# Design review: a minibinder for threonine–tRNA ligase

The starting design is a 66-residue minibinder with two helices, and the model cannot place it on its target with confidence. That target is threonine–tRNA ligase from Bacteroidota, possibly a single domain of the enzyme. All structures and binding outcomes here are computed, and none has been checked by experiment.

Target sequence: MLEHYAGKFPLWISPLQVKILPISDKFMDYCKEILTQLNSKGIRAEIDDRSEKIGRKIRDTELAHIPYMFVVGEKEMNEKAVSLRIQGKGDQGSIPVSEIIADMKKSILERI

Starting binder: SNNPKTPADEADDATLDRIDANLHKLYMLAQRNGASPEVLRRILELLEIVAEIEEALKARRAARHQ

Computed backbone of the complex, before any changes:
Amino acid sequence: MLEHYAGKFPLWISPLQVKILPISDKFMDYCKEILTQLNSKGIRAEIDDRSEKIGRKIRDTELAHIPYMFVVGEKEMNEKAVSLRIQGKGDQGSIPVSEIIADMKKSILERI
Amino acid sequence: SNNPKTPADEADDATLDRIDANLHKLYMLAQRNGASPEVLRRILELLEIVAEIEEALKARRAARHQ
Repeated sequence: MLEHYAGKFPLWISPLQVKILPISDKFMDYCKEILTQLNSKGIRAEIDDRSEKIGRKIRDTELAHIPYMFVVGEKEMNEKAVSLRIQGKGDQGSIPVSEIIADMKKSILERI
Repeated sequence: SNNPKTPADEADDATLDRIDANLHKLYMLAQRNGASPEVLRRILELLEIVAEIEEALKARRAARHQ
């Protein structure tokens, strides 16, 4: 199994599936809204609400091998989206939260 | 940890903090003014690189006190 996990975990088995990273504190309410949506769908998620630089949060999330990283700025908040990075696939761009949740639920259900 | 910084360490840290703060300001300015997703992504990459440099400096300081 280790040779199949070059620093990444399958979504359905991961103890933490999503890390939500606000660019600044002003997006925290939106991040909490996202967290509520994810939890309501059985998706294990956390907000990185530390008073830490966004670059540090990004690196820490990558080193923790968390499958999905949501980066949230003003555009994302206004568009009900996130800037999505998927471990092993990289930057996916700004994607509506509803679309991401639908894709994640499918992946978890199929154990992929 | 409790390893005191040298004056050079403090200067390097201050420089990285200024760069990080300015890149963060640039990201917010760019996003507010409708910069493309590609531009915003590249600014985030620069913020990540600053964190990588900070991490490397901390590792070298730790090695000095071995």

Each variant is made from the best design so far, called the template, and compared with it. Mutations are always in the binder, and target residues are marked as such.

## 1. Q31L, L47M and E54W

Together, Q31L, L47M and E54W are predicted to diminish binding. They make position 31 in the first helix and position 54 in the second more hydrophobic, and lengthen the nonpolar side chain at 47. Neither design has a reliable placement, so contacts cannot explain the decline. The starting design remains the template.

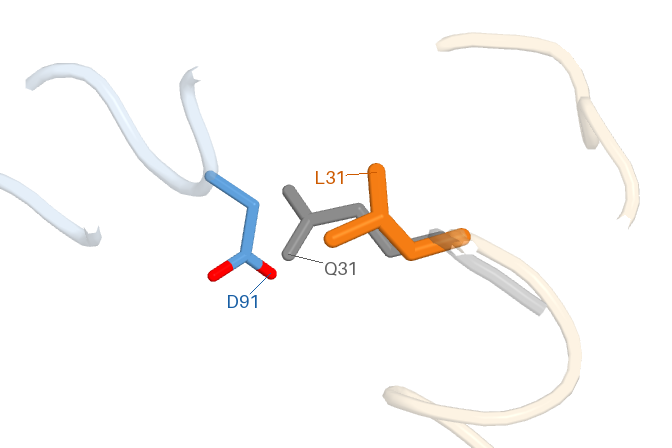
Q31L near target Asp91, with the old binder laid onto the new pose; in close-ups the old side chain is gray, the new one orange and target residues blue. These views use one predicted model apiece and draw its polar contacts as dashes; some don't hold up in repeat predictions, and the text doesn't count them.

## 2. P37H

With P37H, predicted binding is far stronger. The binder now settles into a defined position, where His37 in the second helix hydrogen-bonds to target Asp91 and rests against both that residue and target Gly93. Histidine offers a hydrogen-bond donor that proline lacks, and removing proline also frees the local backbone. Either effect could contribute. This variant becomes the template.

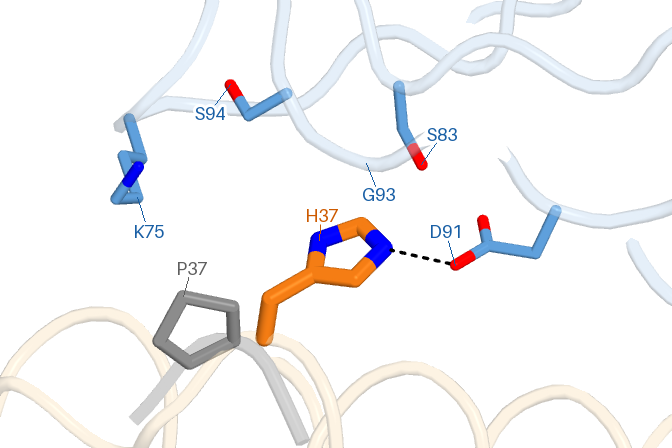
P37H, with target Lys75, Ser83, Asp91, Gly93 and Ser94.

## 3. E54D

The E54D variant ranks far lower. Glu54 forms a salt bridge with target Lys53, whereas Asp54 holds no lasting contact. Aspartate keeps the charge but is one methylene shorter, which suggests that reach matters here. Other contacts disappear too: Gln31 with target Gly73, Glu55 with target Arg56, and the hydrogen bond from His37 to target Asp91.

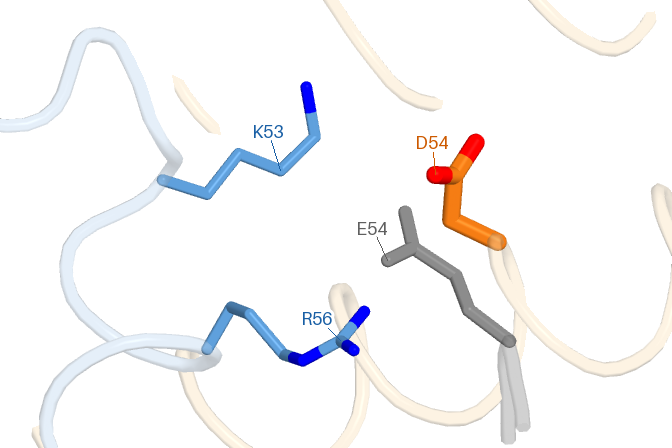
E54D, with target Lys53 and Arg56.

## 4. N22I, H37P and A51P

Combining N22I, H37P and A51P makes the design far less likely to bind, by the model. It no longer docks reliably. Asn22 has no regular partner in the template, but H37P undoes the earlier gain at target Asp91. Ala51 lies against target Gly55 and Arg56, with a backbone hydrogen bond to the latter, and a mid-helix proline could distort that close fit. Both prolines are plausible causes.

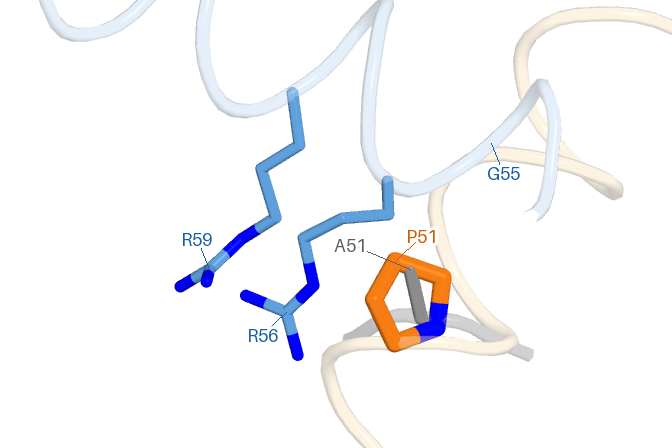
A51P, with target Gly55, Arg56 and Arg59.

## 5. D9E and K58E

The pair D9E and K58E is predicted to boost binding. Position 9 has no consistent target contact with either side chain. Lys58 has none either, but Glu58 gains a salt bridge with target Arg56. Reversing the charge beside a basic part of the target is the likelier source of the gain, though it is not tested alone. Both mutations enter the template.

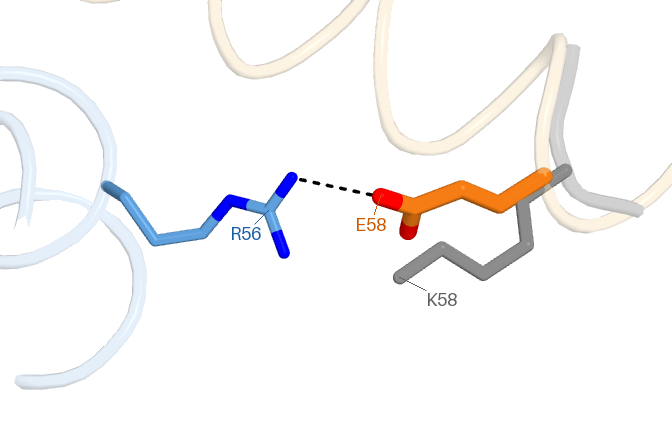
K58E, with target Arg56.

## 6. R32K, H37V and R41K

Predicted binding is far weaker with R32K, H37V and R41K, and the binder's position becomes uncertain. In the template, Arg32 only grazes target Glu74, while His37 and Arg41 both meet target Asp91. The lysines preserve charge, but valine cannot supply histidine's side-chain hydrogen bond. That makes H37V the leading suspect, without excluding the others.

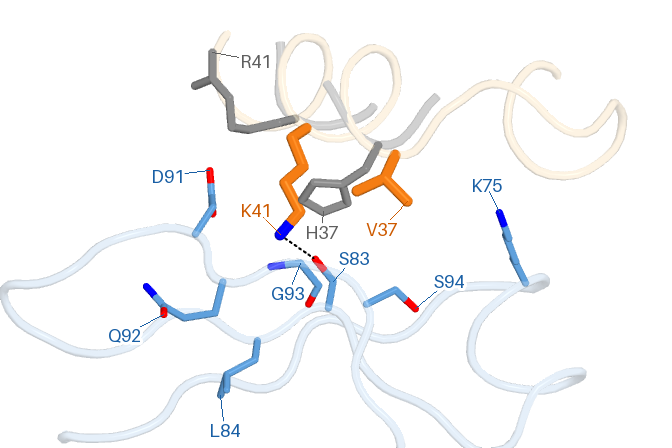
H37V and R41K, with target residues including Lys75, Asp91 and Gly93.

## 7. D17S, L47M and E52I

The variant carrying D17S, L47M and E52I ranks far below the template. Asp17's salt bridge with target Lys53 gives way to a glancing contact from serine. Ile52 still leans on target Arg59 but cannot pair with its charge as Glu52 does. Met47 touches target Ile54, just as leucine does. The lost salt bridges are the most visible explanation, although the contribution of each mutation is unresolved.

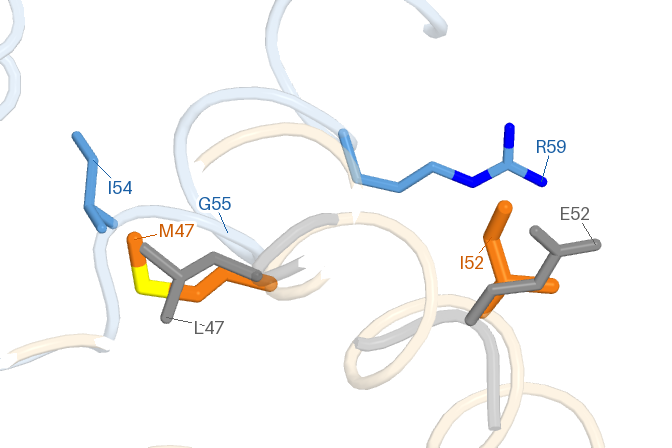
L47M and E52I, with target Ile54, Gly55 and Arg59.

## 8. R41K

On its own, R41K leaves predicted binding essentially unchanged. Lysine sits against target Asp91 as arginine does, so either long, basic side chain seems to serve. This mutation alone is therefore unlikely to explain variant 6. The template keeps Arg41.

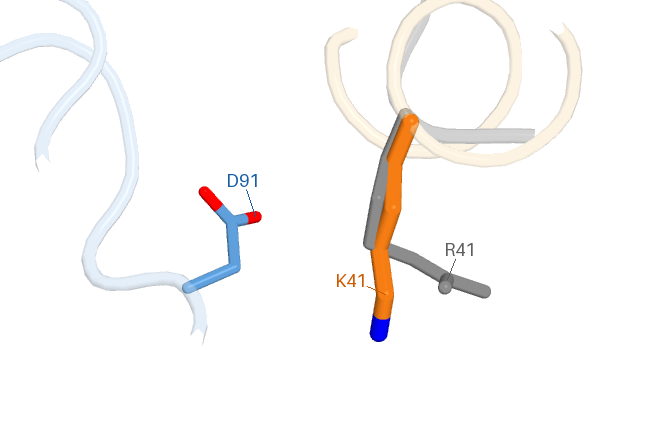
R41K, with target Asp91.

## 9. P4M, M28D and E54D

P4M, M28D and E54D together are predicted to diminish binding sharply. Position 4, in a loop, engages the target in neither design. Met28 lies against target Phe27, a nonpolar contact that aspartate loses. Glu54 bridges both target Lys53 and Arg56 in this template, while Asp54 holds only the lysine.

His24 also loses its hydrogen bond to the backbone of target Ile23, Gln31 leaves target Gly73, and Glu55 no longer rests on target Arg59. Changes in both helices may contribute.

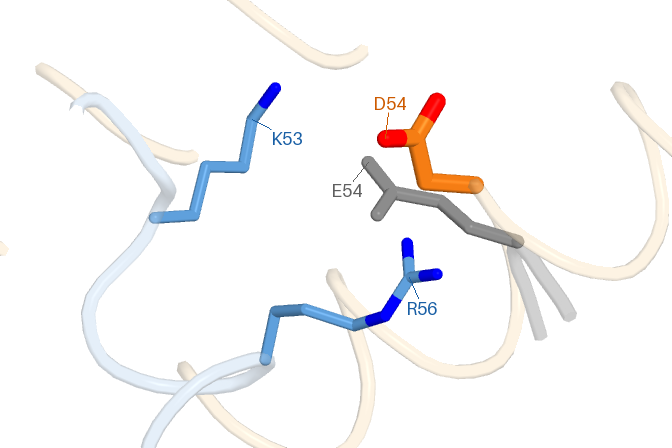
E54D, with target Lys53 and Arg56.

## 10. D17A, A51P and E52D

By the model, the design with D17A, A51P and E52D is much less likely to bind. Ala17 gives up the salt bridge to target Lys53. Pro51 keeps alanine's neighbours, target Gly55, Arg56 and Arg59, and Asp52 still pairs with target Arg59 but loses glutamate's close packing.

Farther along the helix, Glu55 withdraws from target Arg59 and Asp60, and Glu58 loses its bridge to target Arg56. This would fit a helix disturbed by proline, though the cause is not isolated.

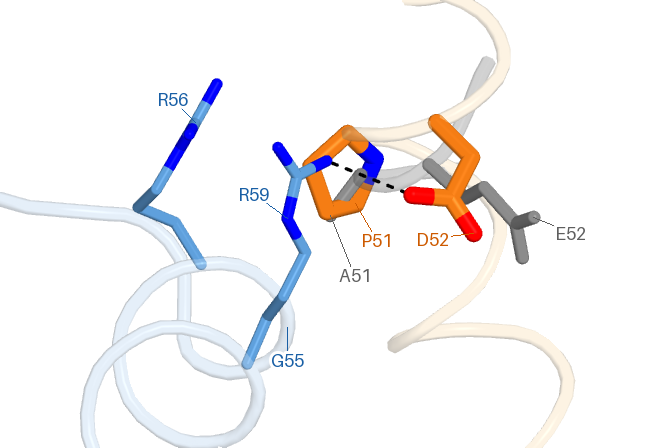
A51P and E52D, with target Gly55, Arg56 and Arg59.

## 11. R41K and E54D

Pairing R41K with E54D gives far weaker predicted binding. Lys41 stays against target Asp91, but Asp54 loses the bridges to target Lys53 and Arg56. A new contact between Gln31 and target Glu74 does not compensate. Since R41K alone is neutral on this template, the shorter acid is very probably responsible.

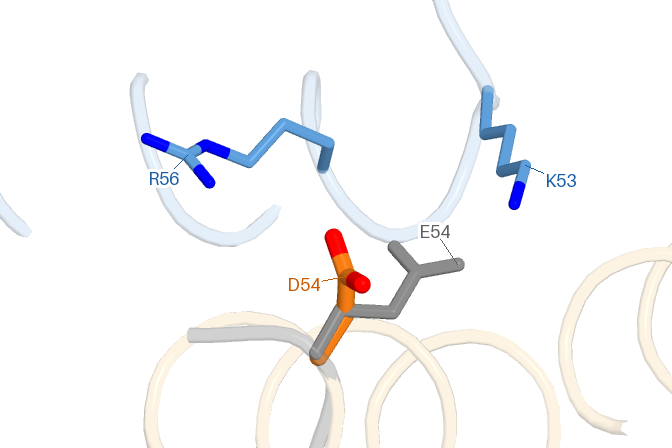
E54D, with target Lys53 and Arg56.

## 12. L44F and E48L

With L44F and E48L, the design ranks far lower and has no dependable placement. In the template, Leu44 lightly brushes target Ile23, Ile58, Val71 and Arg85. Glu48 lies against target Ile58 and forms a salt bridge with target Arg85, though it also sits near the like charge of target Glu62. Phenylalanine may be too bulky for the space at 44, or leucine may fit poorly at 48. This variant cannot distinguish the two.

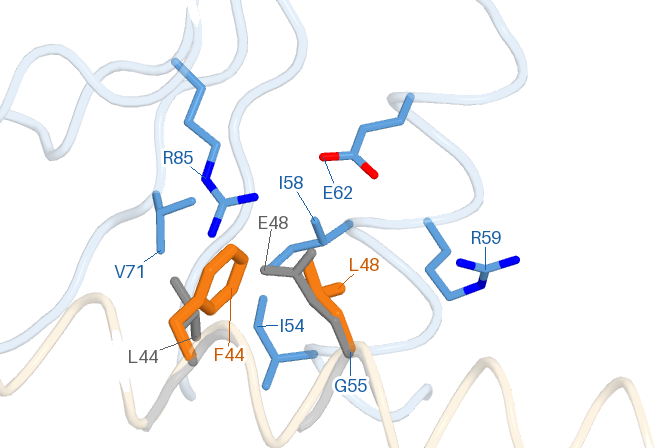
E48L and L44F laid onto the earlier design's pose, with target residues including Ile58, Glu62, Val71 and Arg85.

## 13. D20Q, E48Q and E52K

The combination of D20Q, E48Q and E52K is predicted to diminish binding greatly, and the model again cannot settle on a placement. The replaced acids all meet basic target residues: Asp20 touches Lys53, Glu48 pairs with Arg85, and Glu52 pairs with Arg59. Neutralizing two and reversing the third probably spoils the charge match, particularly where Lys52 would face an arginine.

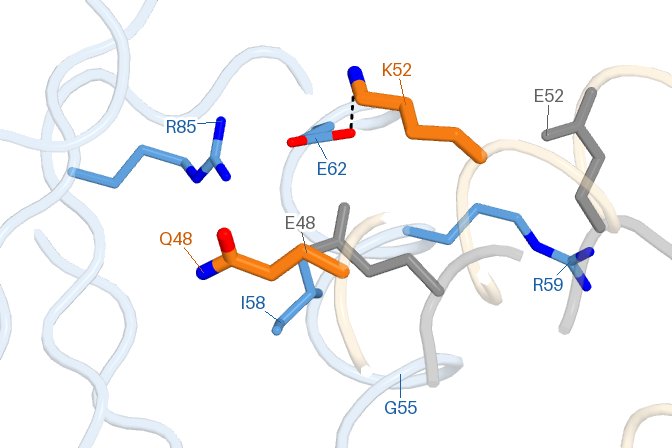
E48Q and E52K, with target Gly55, Ile58, Arg59, Glu62 and Arg85.

## 14. R32V

The R32V variant ranks about level with the template and is not carried forward. Valine makes fuller contact with target Glu74, which arginine only skims, without evident benefit. A positive charge at 32 appears dispensable, adding indirect support to H37V as the problem in variant 6.

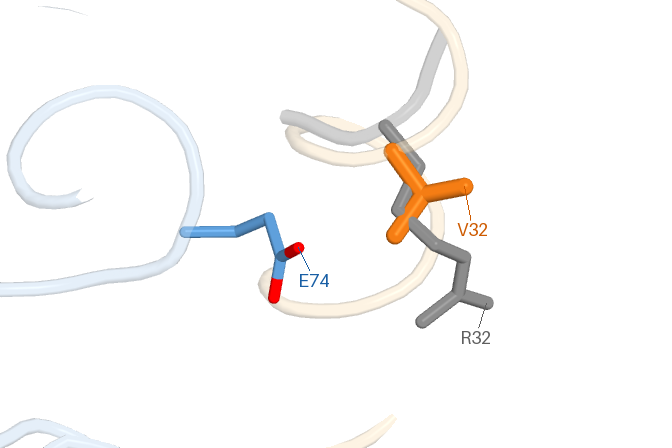
R32V, with target Glu74.

## 15. E54D

Made alone on the current template, E54D leaves predicted binding far weaker. Aspartate retains the salt bridge to target Arg56 but loses the one to target Lys53. Across the variants, Asp54 holds one of these partners or neither, never both. Glutamate's extra length probably lets it span the pair.

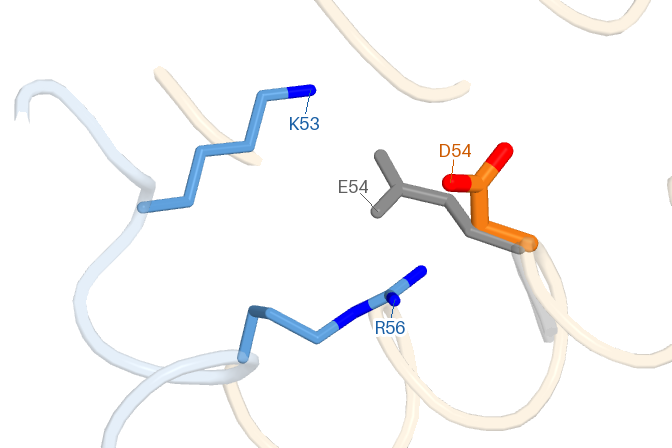
E54D, with target Lys53 and Arg56.

## 16. L29R, R41K and E48V

L29R, R41K and E48V make the design more likely to bind, by the model. Position 29 has no persistent target contact before or after, and Lys41 remains against target Asp91. Val48 keeps the contact with target Ile58 and adds one with target Arg59. It gives up the bridge to target Arg85 but also removes a negative charge beside target Glu62.

That trade plausibly explains the gain, although L29R could contribute indirectly. The improvement comes even as Gln31 leaves target Gly73 and His37 loses both its hydrogen bond and its packing with target Asp91. All three mutations join the template.

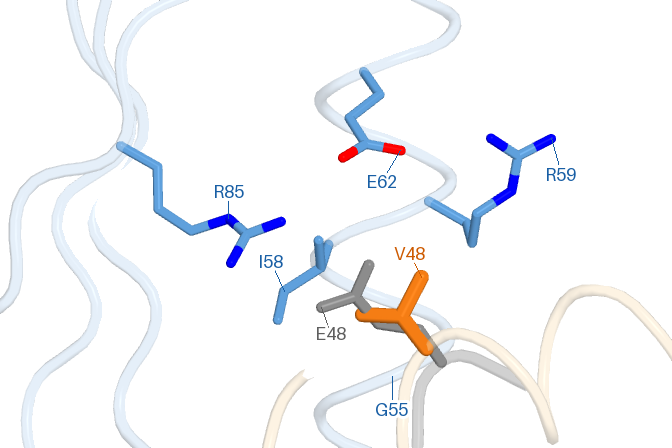
E48V, with target Gly55, Ile58, Arg59, Glu62 and Arg85.

## 17. E52I

Predicted binding is about the same with E52I. Isoleucine stays against target Arg59 without the salt bridge. His37 regains contact with target Asp91, while Leu44, Leu47 and Val48 lose contact with target Ile58, Ile54 and Arg59, respectively. The bridge seems dispensable here, so E52I alone may not explain variant 7, though that variant has a different template. Glu52 is retained.

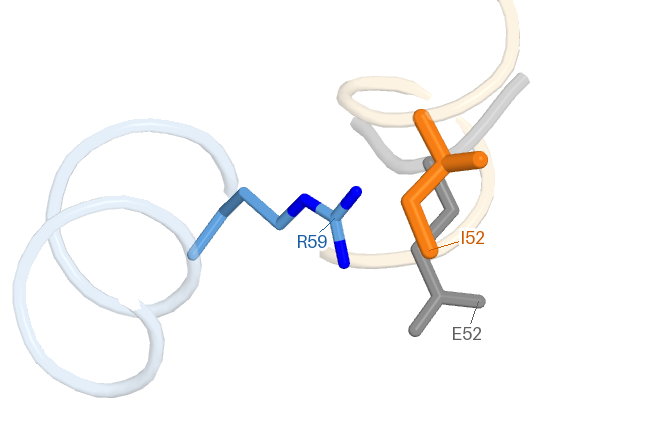
E52I, with target Arg59.

## 18. E54L

E54L is predicted to diminish binding. Leucine touches target Lys53, but glutamate's salt bridges to target Lys53 and Arg56 are gone. Neighbouring Glu55 picks up a bridge to target Arg56, which may soften the loss. Taken with the aspartate variants, this suggests that position 54 needs both charge and length.

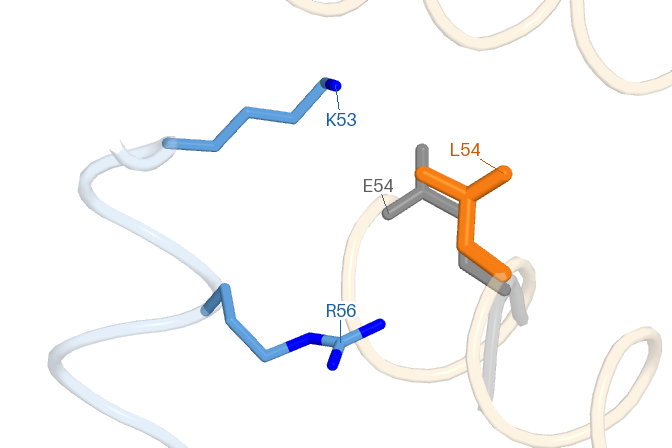
E54L, with target Lys53 and Arg56.

## The final design and what the target wants

The best design is variant 16, which carries D9E, L29R, P37H, R41K, E48V and K58E. It ranks far higher than the start, and its interface is predicted with confidence.

Final binder: SNNPKTPAEEADDATLDRIDANLHKLYMRAQRNGASHEVLKRILELLVIVAEIEEALEARRAARHQ

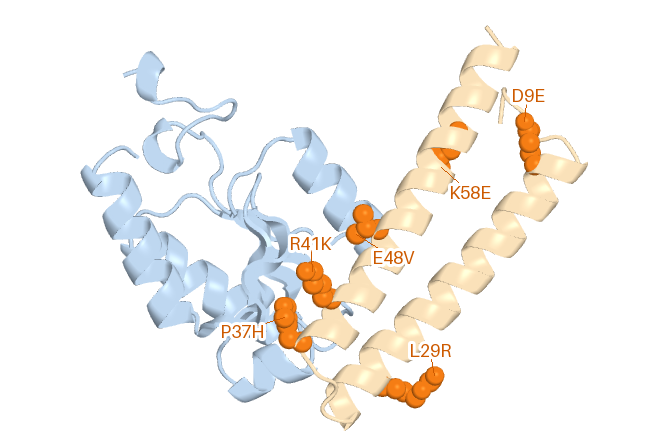
The final complex, with the target pale blue, the binder pale orange and side chains that differ from the start as orange spheres.

The predictions favor acidic side chains facing target Lys53, Arg56 and Arg59. Glu54 has the strongest support, bridging the first two. Asp17 and Asp20 also meet target Lys53, Glu58 pairs with target Arg56, and Glu52 and Glu55 pair with target Arg59, although isoleucine is tolerated at 52.

Beside these charges, the model favors modestly sized nonpolar residues: Leu44 against target Ile58 and Val71, Leu47 against target Ile54, Val48 against target Ile58 and Arg59, and small Ala51 over target Gly55 and Arg56. From the first helix, His24 and Tyr27 cover target Ile23, and Gln31 hydrogen-bonds to target Glu76 and the backbone of target Glu74. None of these positions is tested alone.

At 37, histidine is strongly favored over proline, although its hydrogen bond is absent from the final design and may not be the whole reason. Position 41 accepts arginine or lysine, and 32 accepts arginine or valine.

Above all, the predictions argue against shortening Glu54, and also against making it nonpolar. On the weaker evidence of combined mutations, they disfavor valine at 37, proline at 51, phenylalanine at 44, aspartate at 28, lysine at 52 and removal of the acid at 17.